Designing a Minibinder Against NusG from a Planctomycetota Bacterium

The target is the transcription termination/antitermination protein NusG from a Planctomycetota bacterium, and the binder is a minibinder of 68 residues.

Target sequence: MTDPSSQSQGLQWYIIRVPVGREERVRQNLLSRVKQAGLEDKVPEVLLPVENVSDIKAGKRRVTKRKLFPGYLLVHMEIDEDVWFVLRETPGYQGFVGGGDQPVPMTEDELQRIRGKMEESKEKPKLSISFKAGDRVKIKQGHFENFDGVIEEVNPEKGVVKVSVTIFGRATQVEVEYWEVEQI

Starting design: QKSALEELLEAVYDRELARLYPKRVRTDAEFAKENQIGPSKEEMEAYLEEFEENFNRRKEKTIKEWLQ

The two are predicted to dock like this:
């Protein structure tokens, strides 16, 4: 019969909830507290997943980073009493995914899907932006953020498109710049 | 039944919907005010329903693509 106190679980990946906008701060605080408690072997990594996103603004291609899961961190850890105590005392820790009562580990396959998305965003060829009438798009910013629409006209010289958006059951045409929309 | 990744994705999308829904309601009111044309109750309901349906459709598609 295996002693319950023996090593039986090992390191697994878990998801914790943190305040949106404070992910890196909590990540650093957690790692610092882990070090202060001498638990580095039990919490070797805390990951804030990001992807590279490219767009075209004012005729120039730009690459920025976007968090894949705002308000969440992935933690590689072996959970025991000591690690659990450090988690609860870390400012910004708000529980595990699903309410925080019972940690549910992420499988290695699931983790590799996240890592693959991160790496793909670094190596994927830059987007060739070619809009045409009839394309369905989503407005990314501004007054009409997250509205869906259909491109009515494209003006490549000005880098703008006219998008038909339905508002109150009525089609409304709005003019937006290329970087303000994405194809869906 | 749900995996950790599925629960994470659902939580992210639920938060995003909660963020966007009030913005959509306020944008509709401001649009009606600027154009001096108020939507009927039916127009508002149809507009918000379409928004939520499209949001959920994209959520389901994206979650399926992650989970394959």
């Amino acid at each position: 019969m295996t002693d319950p106190s023996s090593q039986s679980q090992g390191l697994q990946w878990y998801i914790i909830r943190v305040p949106v906008g404070r992910e890196e701060r909590v990540r650093q605080n957690l790692l610092s507290r882990v070090k202060q408690a001498g638990l580095e072997d039990k919490v070797p990594e805390v990951l804030l997943p990001v992807e590279n996103v490219s767009d075209i603004k004012a005729g120039k291609r730009r690459v920025t980073k976007r968090k894949l899961f705002p308000g969440y961190l992935l933690v590689h850890m072996e959970i025991d009493e000591d690690v659990w105590f450090v988690l609860r005392e870390t400012p910004g820790y708000q529980g595990f995914v699903g309410g925080g009562d019972q940690p549910v580990p992420m499988t290695e396959d699931e983790l590799q899907r996240i890592r693959g998305k991160m790496e793909e965003s670094k190596e994927k060829p830059k987007l060739s932006i070619s809009f045409k009438a009839g394309d369905r798009v989503k407005i990314k910013q501004g007054h009409f953020e997250n509205f869906d629409g259909v491109i009515e006209e494209v003006n490549p010289e000005k880098g703008v498109v006219k998008v038909s958006v339905t508002i109150f059951g009525r089609a409304t045409q709005v003019e937006v710049e290329y970087w303000e929309v994405e194809q869906i | 039944q749900k995996s950790a990744l599925e629960e994470l994705l659902e939580a992210v999308y639920d938060r995003e919907l909660a963020r966007l829904y009030p913005k959509r309601v306020r944008t509709d009111a401001e649009f009606a005010k600027e154009n001096q044309i108020g939507p009927s109750k039916e127009e508002m309901e149809a507009y918000l329903e379409e928004f939520e349906e499209n949001f959920n459709r994209r959520k389901e598609k994206t979650i399926k693509e992650w989970l394959q």

The structures described here, and every gain or loss in binding, come from a computational model that scores predicted interfaces; nothing has been measured.

The first design changes one residue of the starting binder, phenylalanine 51 to methionine. It comes out behind in the prediction, so the starting design remains the incumbent. Phe51 sits on the binder's second helix, where it only grazes the target's Asn146. Met51 does not keep even that touch, and the binder settles in a shifted pose. Elsewhere, binder Arg19 loses its salt bridge with target Glu145, and binder Leu20 no longer packs against Asn146. Methionine is greasy like phenylalanine but flexible and not aromatic, so the flat, rigid ring may be what helps hold this pose.

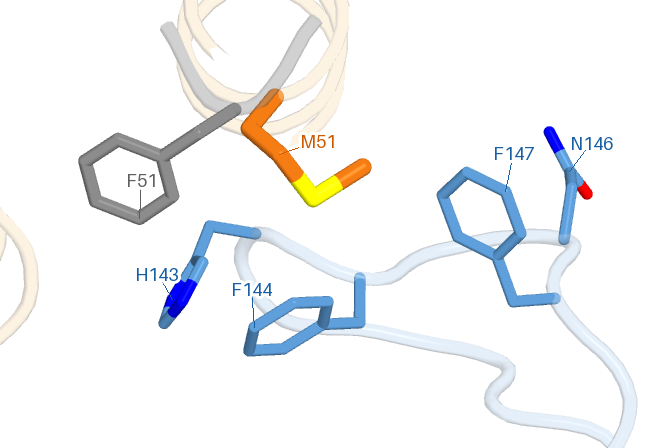
Phenylalanine 51 to methionine, with the old side chain in gray, the new one in orange and the target's His143, Phe144, Asn146 and Phe147 in blue. The close-ups each come from a single predicted structure, whose polar contacts are dashed; the text follows the consensus of the predictions, so the two can differ.

Two mutations come together in the following design: leucine 20 to phenylalanine on the first helix and glutamate 43 to phenylalanine on the second. The modelled interface deteriorates, and the incumbent stands. Leu20 had packed on the target's Glu145 and Asn146, while Glu43 had made only a faint contact with Phe168. Neither new phenylalanine finds a lasting partner on the target. The pose shifts, and binder Arg19 and Lys23 both lose their salt bridges with Glu145. The larger ring at position 20 may not fit where leucine did, but the pairing leaves the blame undivided.

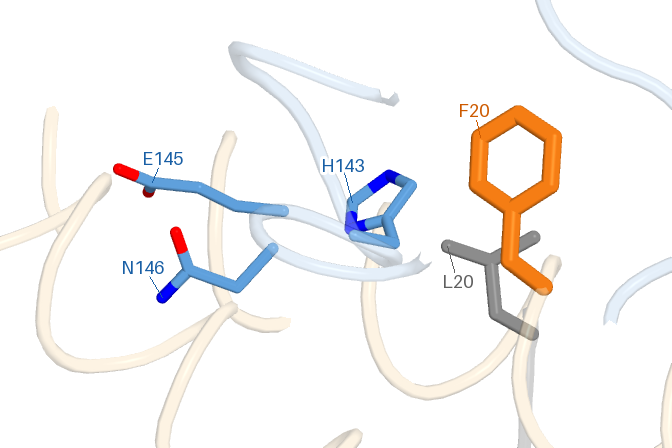
Leucine 20 to phenylalanine, near the target's His143, Glu145 and Asn146.

Another pair follows: phenylalanine 31 to tyrosine, on the first helix, and glutamine 36 to glycine, in the loop between the helices. The design comes out ahead in the prediction and becomes the incumbent. Phe31 had packed on the target's Ile167. Tyr31 keeps that contact, adds packing on Thr172 and forms a hydrogen bond with it. Position 36 has no regular target contact before or after. Binder Lys23 also gains a hydrogen bond to the backbone of Gly142, and Ile37 now packs on Phe168, although Tyr47 loses Ile167 and Trp66 loses Arg113. Tyrosine probably suits this spot because it keeps an aromatic ring while adding a polar group beside a threonine. How much the glycine contributes is unknown.

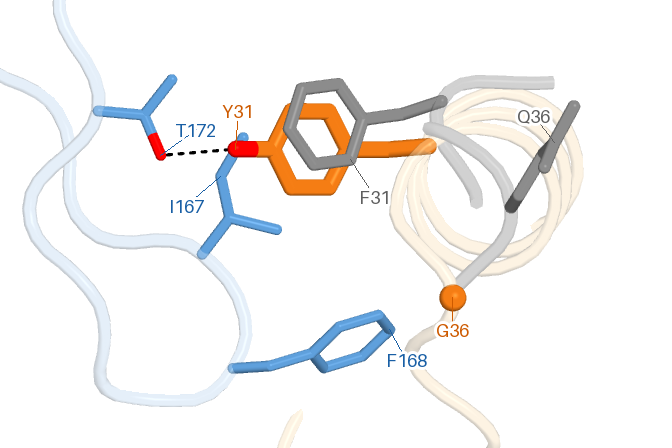
Phenylalanine 31 to tyrosine and glutamine 36 to glycine, with the target's Ile167, Phe168 and Thr172.

Leucine 20 to lysine, made alone, is expected to hurt binding, and the incumbent is kept. One might hope that a positive charge here would pair with the target's Glu145. In the model Lys20 makes no lasting contact at all, and leucine's packing on Glu145 and Asn146 is gone. The pose moves, costing Arg19 its salt bridge with Glu145 and Lys23 its hydrogen bond to the backbone of Gly142. The likely lesson is that a nearby opposite charge does not replace the packing of a compact, greasy side chain.

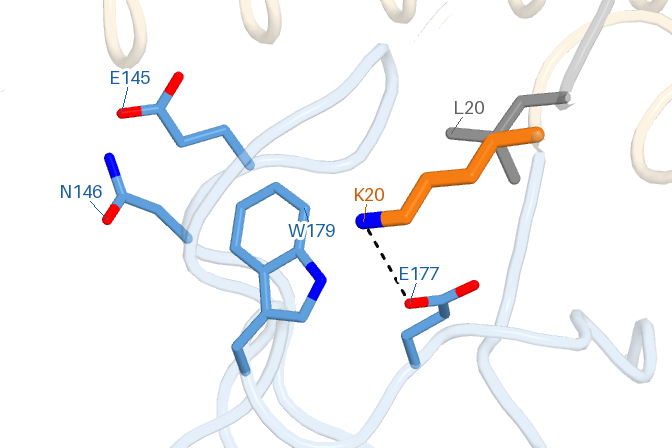
Leucine 20 to lysine, with the target's Glu145, Asn146, Glu177 and Trp179.

The next design joins leucine 9 to tyrosine with arginine 19 to lysine, both on the first helix. It falls far behind, and the incumbent is unchanged. Leu9 had packed on the target's Phe69, and Arg19 had formed a salt bridge with Glu145. The model can no longer place this binder with any confidence, so there are no new contacts to compare. Lysine keeps the positive charge of arginine, which makes the bulkier, more polar tyrosine a reasonable suspect, but only a suspect, since the two were not separated.

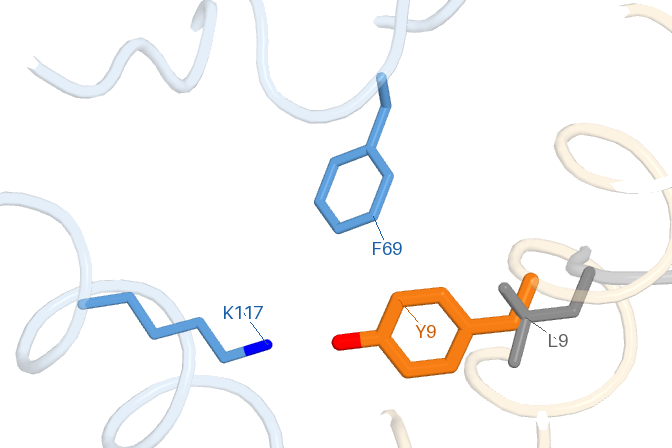
Leucine 9 to tyrosine, near the target's Phe69 and Lys117.

Leucine 8 to isoleucine is then combined with tyrosine 47 to tryptophan. This design is predicted to bind about as well as the incumbent, which therefore stays in place. Leu8, on the first helix, packs on the target's Ile15, Phe69 and Tyr72; Ile8 keeps all three and adds Val97. On the second helix, Trp47 still packs on Phe168 but lacks the hydrogen bond that Tyr47 made to the backbone of Gly169. Around them, Glu7 gains a salt bridge with Arg17, while Ala4 stops packing on Met106. Leucine and isoleucine are both greasy and equal in size, which fits the small effect, though one mutation could be masking the other.

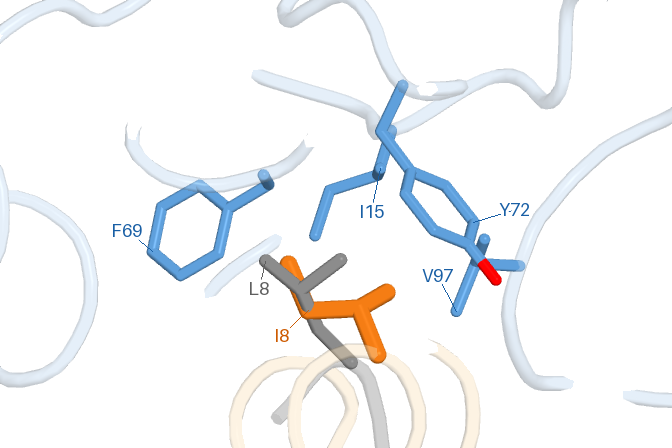
Leucine 8 to isoleucine, among the target's Ile15, Phe69, Tyr72 and Val97.

Position 8 changes again in a design that pairs leucine 8 to phenylalanine with arginine 15 to alanine. The predicted loss is large, and the incumbent survives. Leu8 had the greasy contacts just described, while Arg15 had packed on the target's Val20 and made a hydrogen bond to the backbone of Pro70. No trustworthy pose emerges for the new pair. Alanine is too short and nonpolar to do arginine's work, and phenylalanine is bulkier than leucine; either change, or both, could be responsible.

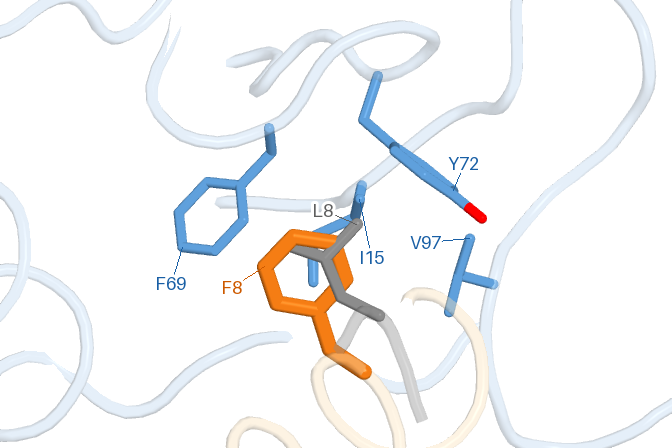
Leucine 8 to phenylalanine, near the target's Ile15, Phe69, Tyr72 and Val97.

Phenylalanine 55 to glutamate, on the second helix, is tried with glutamine 68 to methionine at the binder's last residue. Together they put the design behind the incumbent, which is retained. Glu55 actually gains something: a hydrogen bond with the target's Asn146, which Phe55 had barely met. Met68 brushes Arg113 just as Gln68 did. The losses lie elsewhere, as Glu7 stops packing on Gly98, Lys23 gives up its bond to the backbone of Gly142, and Ile37 leaves Phe168. The new hydrogen bond seemingly does not repay those losses, and the contacts do not show which mutation causes them.

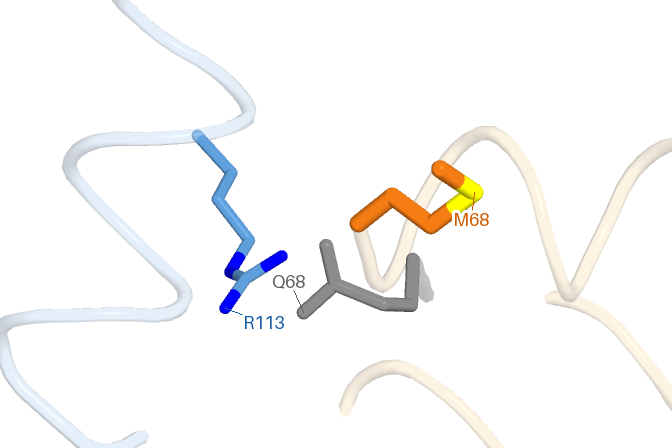
Glutamine 68 to methionine, beside the target's Arg113.

Leucine 20 to serine and proline 39 to tryptophan make up another design, and the modelled interface again deteriorates, leaving the incumbent as it was. Ser20 only skims Glu145, where Leu20 had packed on both Glu145 and Asn146. In the loop, Trp39 trades proline's contact with Phe168 for one with Ile167. The pose shifts; binder Glu43 gains a salt bridge with Arg170, but Lys23 loses both its salt bridge with Glu145 and its bond to the backbone of Gly142, and Thr27 loses its bond to the backbone of His143. Serine is probably too small and polar to fill leucine's place, though tryptophan may share in the damage.

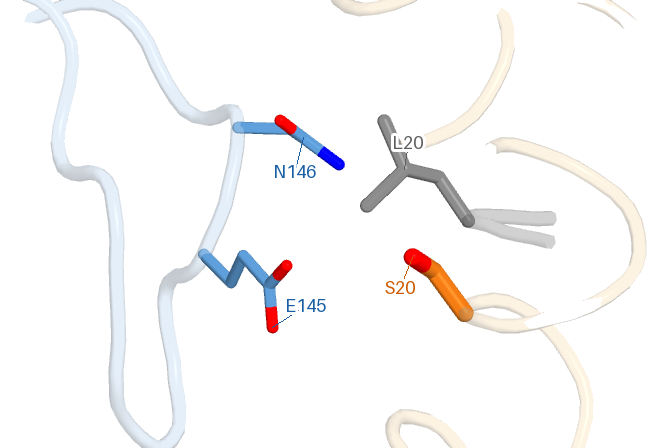
Leucine 20 to serine, near the target's Glu145 and Asn146.

The first helix then takes two mutations at once, leucine 5 to arginine and leucine 20 to tryptophan. The prediction drops far below the incumbent, which is kept. Leu5 had packed on the target's Met106, Glu110 and Ile114, with its own backbone hydrogen-bonded to Glu110. Leu20 had its usual packing on Glu145 and Asn146. With both replaced, the model offers no dependable pose. Arginine puts a charge where a greasy side chain had met Met106 and Ile114, and tryptophan is much larger than leucine, so both are plausible causes and neither is isolated.

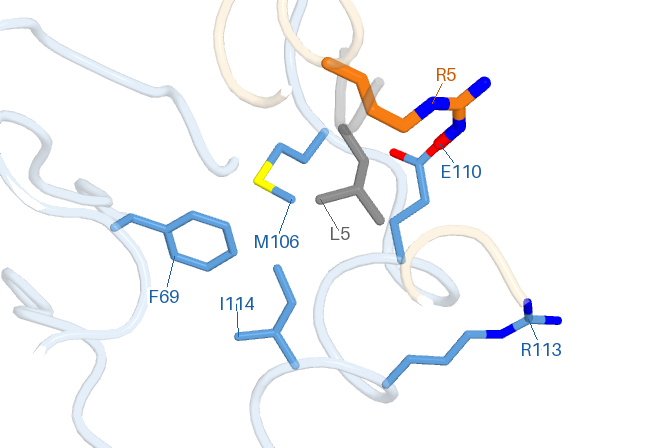
Leucine 5 to arginine, near the target's Phe69, Met106, Glu110, Arg113 and Ile114.

Valine 12 to tryptophan is a single mutation in the middle of the first helix, and it is expected to hurt. The incumbent holds. The new side chain does not lack contacts: Trp12 keeps valine's packing on the target's Phe69 and Tyr72 and adds Pro70. However, binder Arg15 loses its hydrogen bond to the backbone of Pro70, and Ile37 loses its packing on Phe168. The bulky ring probably crowds its surroundings, so that more contact at one position does not mean a better interface.

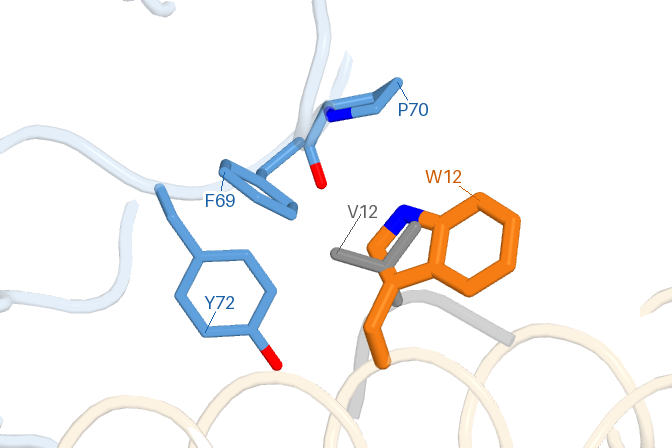
Valine 12 to tryptophan, against the target's Phe69, Pro70 and Tyr72.

Two arginines are replaced in the design that follows: arginine 24 to tryptophan on the first helix and arginine 58 to tryptophan on the second. It comes out behind, and the incumbent stays. Arg24 had packed on the target's Phe147. Arg58 had formed a salt bridge with Asp148, despite lying near the like-charged Lys138. Neither tryptophan makes a durable contact, the pose shifts, and Arg19 loses its salt bridge with Glu145. Tryptophan cannot supply the positive charge that Asp148 had been paired with, which may explain part of the loss.

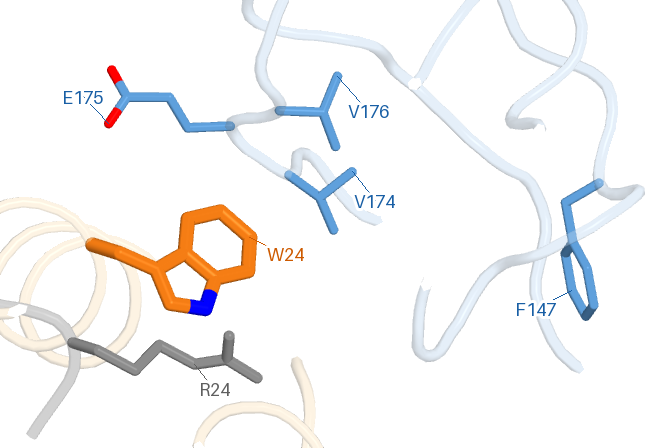
Arginine 24 to tryptophan, with the target's Phe147, Val174, Glu175 and Val176.

Glutamate 7 to leucine, on the first helix, comes with tyrosine 47 to arginine on the second. The modelled interface improves, and this design becomes the incumbent. Glu7 had made hydrogen bonds to the backbone of the target's Gly98 and Gly99 and packed on Gly98. Leu7 gives these up and packs on Val97 and Val104 instead. Arg47 still packs on Phe168 but loses tyrosine's bond to the backbone of Gly169. Ala4 now reaches Val104 and Ala11 reaches Tyr72, while Lys23 loses its bond to the backbone of Gly142. A greasy side chain suits two neighbouring valines, which may account for the gain, although the share due to Arg47 cannot be told.

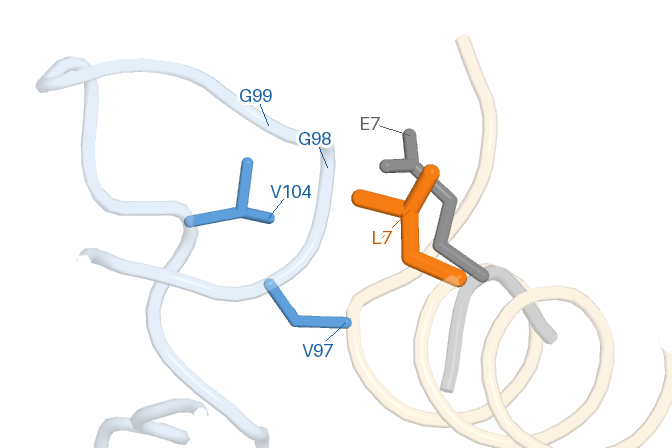
Glutamate 7 to leucine, near the target's Val97, Gly98, Gly99 and Val104.

Isoleucine 37 to leucine, in the loop, puts the design behind the incumbent, which remains. Neither side chain has a regular partner on the target here, yet the pose shifts. At a distance, binder Arg15 regains a hydrogen bond to the backbone of Pro70 but loses those to the backbones of Val18 and Gly71, along with its packing on Arg17. The two side chains are so alike in size and greasiness that these contacts do not really explain the result.

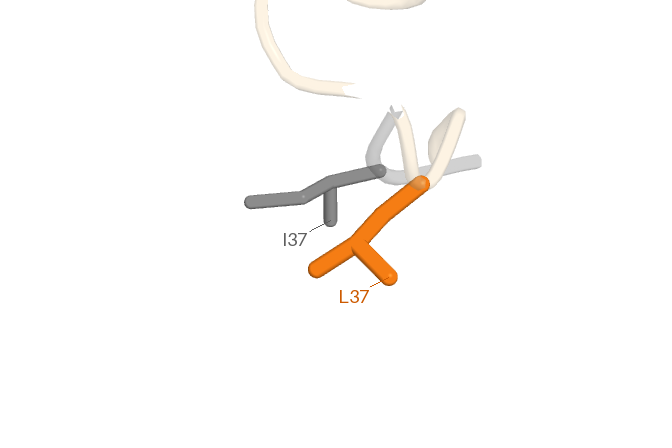
Isoleucine 37 to leucine, with the old binder laid onto the new pose and no target residue close enough to be drawn.

On the first helix, aspartate 28 to isoleucine is made alone. It comes out ahead in the prediction and is carried forward as the incumbent. Asp28 had packed only on the target's Phe168; Ile28 packs on Phe147, Ile167 and Phe168. Nearby, Lys23 regains its hydrogen bond to the backbone of Gly142, and Arg24 gains one to the backbone of Asn146. The straightforward inference is that a greasy, branched side chain suits this greasy patch better than a charged one.

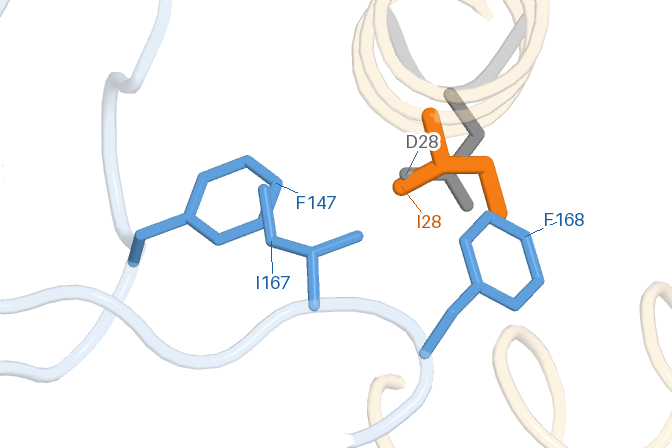
Aspartate 28 to isoleucine, among the target's Phe147, Ile167 and Phe168.

Phenylalanine 51 to tyrosine is paired with lysine 61 to glutamate, both on the second helix. The design falls far behind, and the incumbent is kept. Tyr51 loses phenylalanine's light touch on the target's Asn146, and position 61 has no regular contact in either form. Lys23 loses its bond to the backbone of Gly142, and the backbone of Asn35 loses its hydrogen bond to Arg170. These losses seem modest beside so large a predicted drop, and the contacts do not fully account for it.

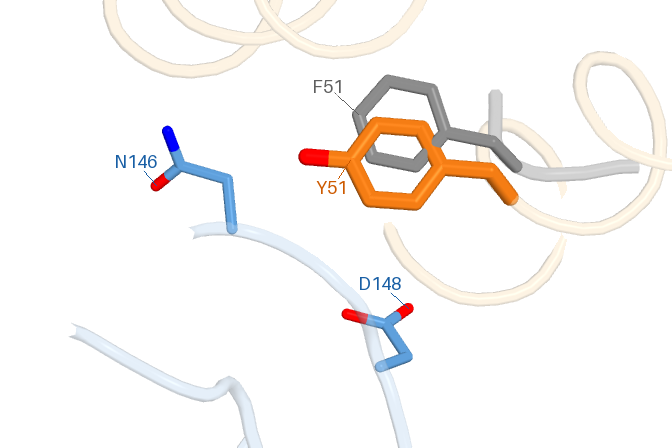
Phenylalanine 51 to tyrosine in the design that also changes lysine 61, near the target's Asn146 and Asp148.

Phenylalanine 51 to tyrosine is also made by itself. It too is expected to hurt badly, and the incumbent stays, so tyrosine alone is enough to cause a large predicted loss. Tyr51 now packs on the target's Glu145, but Arg19 loses its salt bridge with that same residue and Leu20 stops packing on it. Tyrosine differs from phenylalanine only by a polar hydroxyl group, which may be what disturbs this crowded spot.

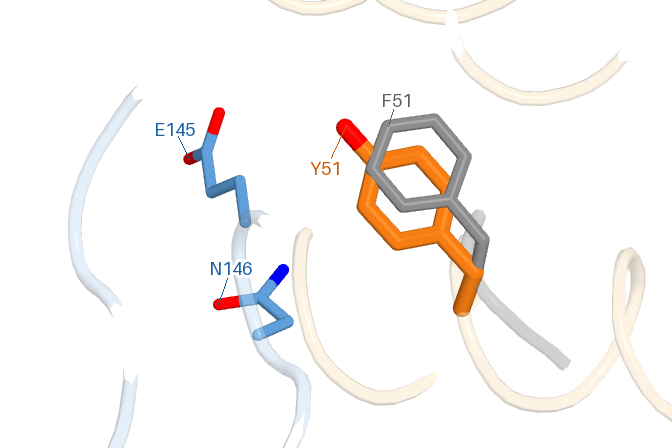
Phenylalanine 51 to tyrosine as a single mutation, near the target's Glu145 and Asn146.

The same tyrosine at position 51 appears once more, now with isoleucine 28 to leucine. This design lands level with the incumbent, which is not replaced. Leu28 packs on the target's Phe147 and Phe168 but not Ile167, and Tyr51 forms a hydrogen bond with Asn146. Tyr31 adds packing on Phe168, while Lys23 loses its bond to the backbone of Gly142 and Trp66 its packing on Arg113. The effect of tyrosine 51 thus seems to depend on its surroundings; leucine 28 may offset it, but was not tried alone.

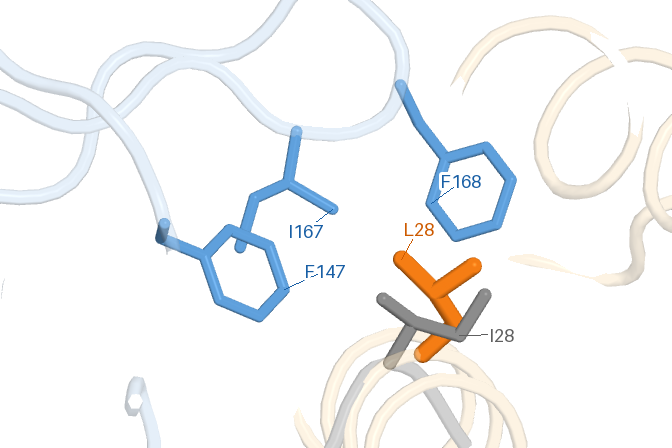
Isoleucine 28 to leucine, near the target's Phe147, Ile167 and Phe168.

The best design overall is therefore the one that reached isoleucine 28, which also carries leucine 7, tyrosine 31, glycine 36 and arginine 47. It is predicted to be far better than the starting design.

Final design: QKSALELLLEAVYDRELARLYPKRVRTIAEYAKENGIGPSKEEMEARLEEFEENFNRRKEKTIKEWLQ

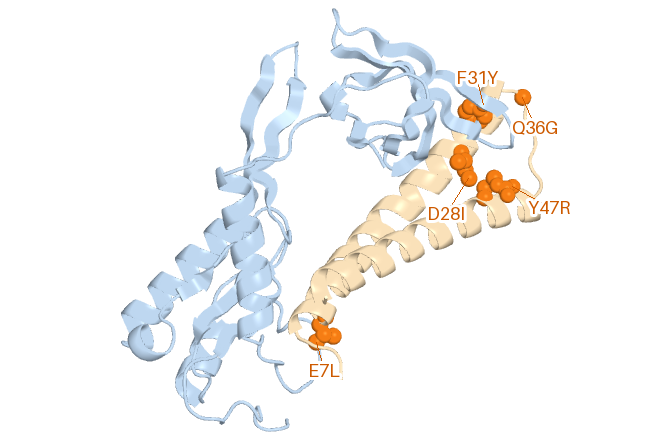
The whole final complex, with the target in pale blue, the binder in pale orange and the side chains that differ from the start as orange spheres.

What the predictions favor, first of all, is a greasy face on the binder's first helix. Leu7 meets the target's Val97 and Val104, Leu8 meets Ile15, Phe69 and Tyr72, and Val12 meets Phe69 and Tyr72. These places seem to want side chains of moderate size: isoleucine at 8 is tolerated in a pair, while tryptophan at 12 is predicted to hurt. Leucine at 20 is the best choice tried, with lysine behind on its own and phenylalanine, serine and tryptophan behind in pairs. Farther along, position 28 favors isoleucine over aspartate against Phe147, Ile167 and Phe168, and tyrosine at 31 appears to suit Ile167 and Thr172, though it arrived together with glycine 36.

Around this greasy face, positive charges have clear partners. Arg19 and Lys23 pair with Glu145, and Arg58 pairs with Asp148. The Arg19 bridge disappears in several of the weaker designs, so it looks worth protecting, even though its loss was never tested in isolation. On the second helix, phenylalanine is the safest choice at 51: methionine is predicted to be worse, and tyrosine is much worse alone yet level beside leucine 28. Trp66, which packs on Phe69, Arg113, Ile114 and Lys117, was never varied and is best left alone until it is.

The things to avoid are charge where the target is greasy, oversized rings in places that suit leucine or valine, and any mutation judged only by the contacts it adds, because several designs gain a contact locally and still come out behind.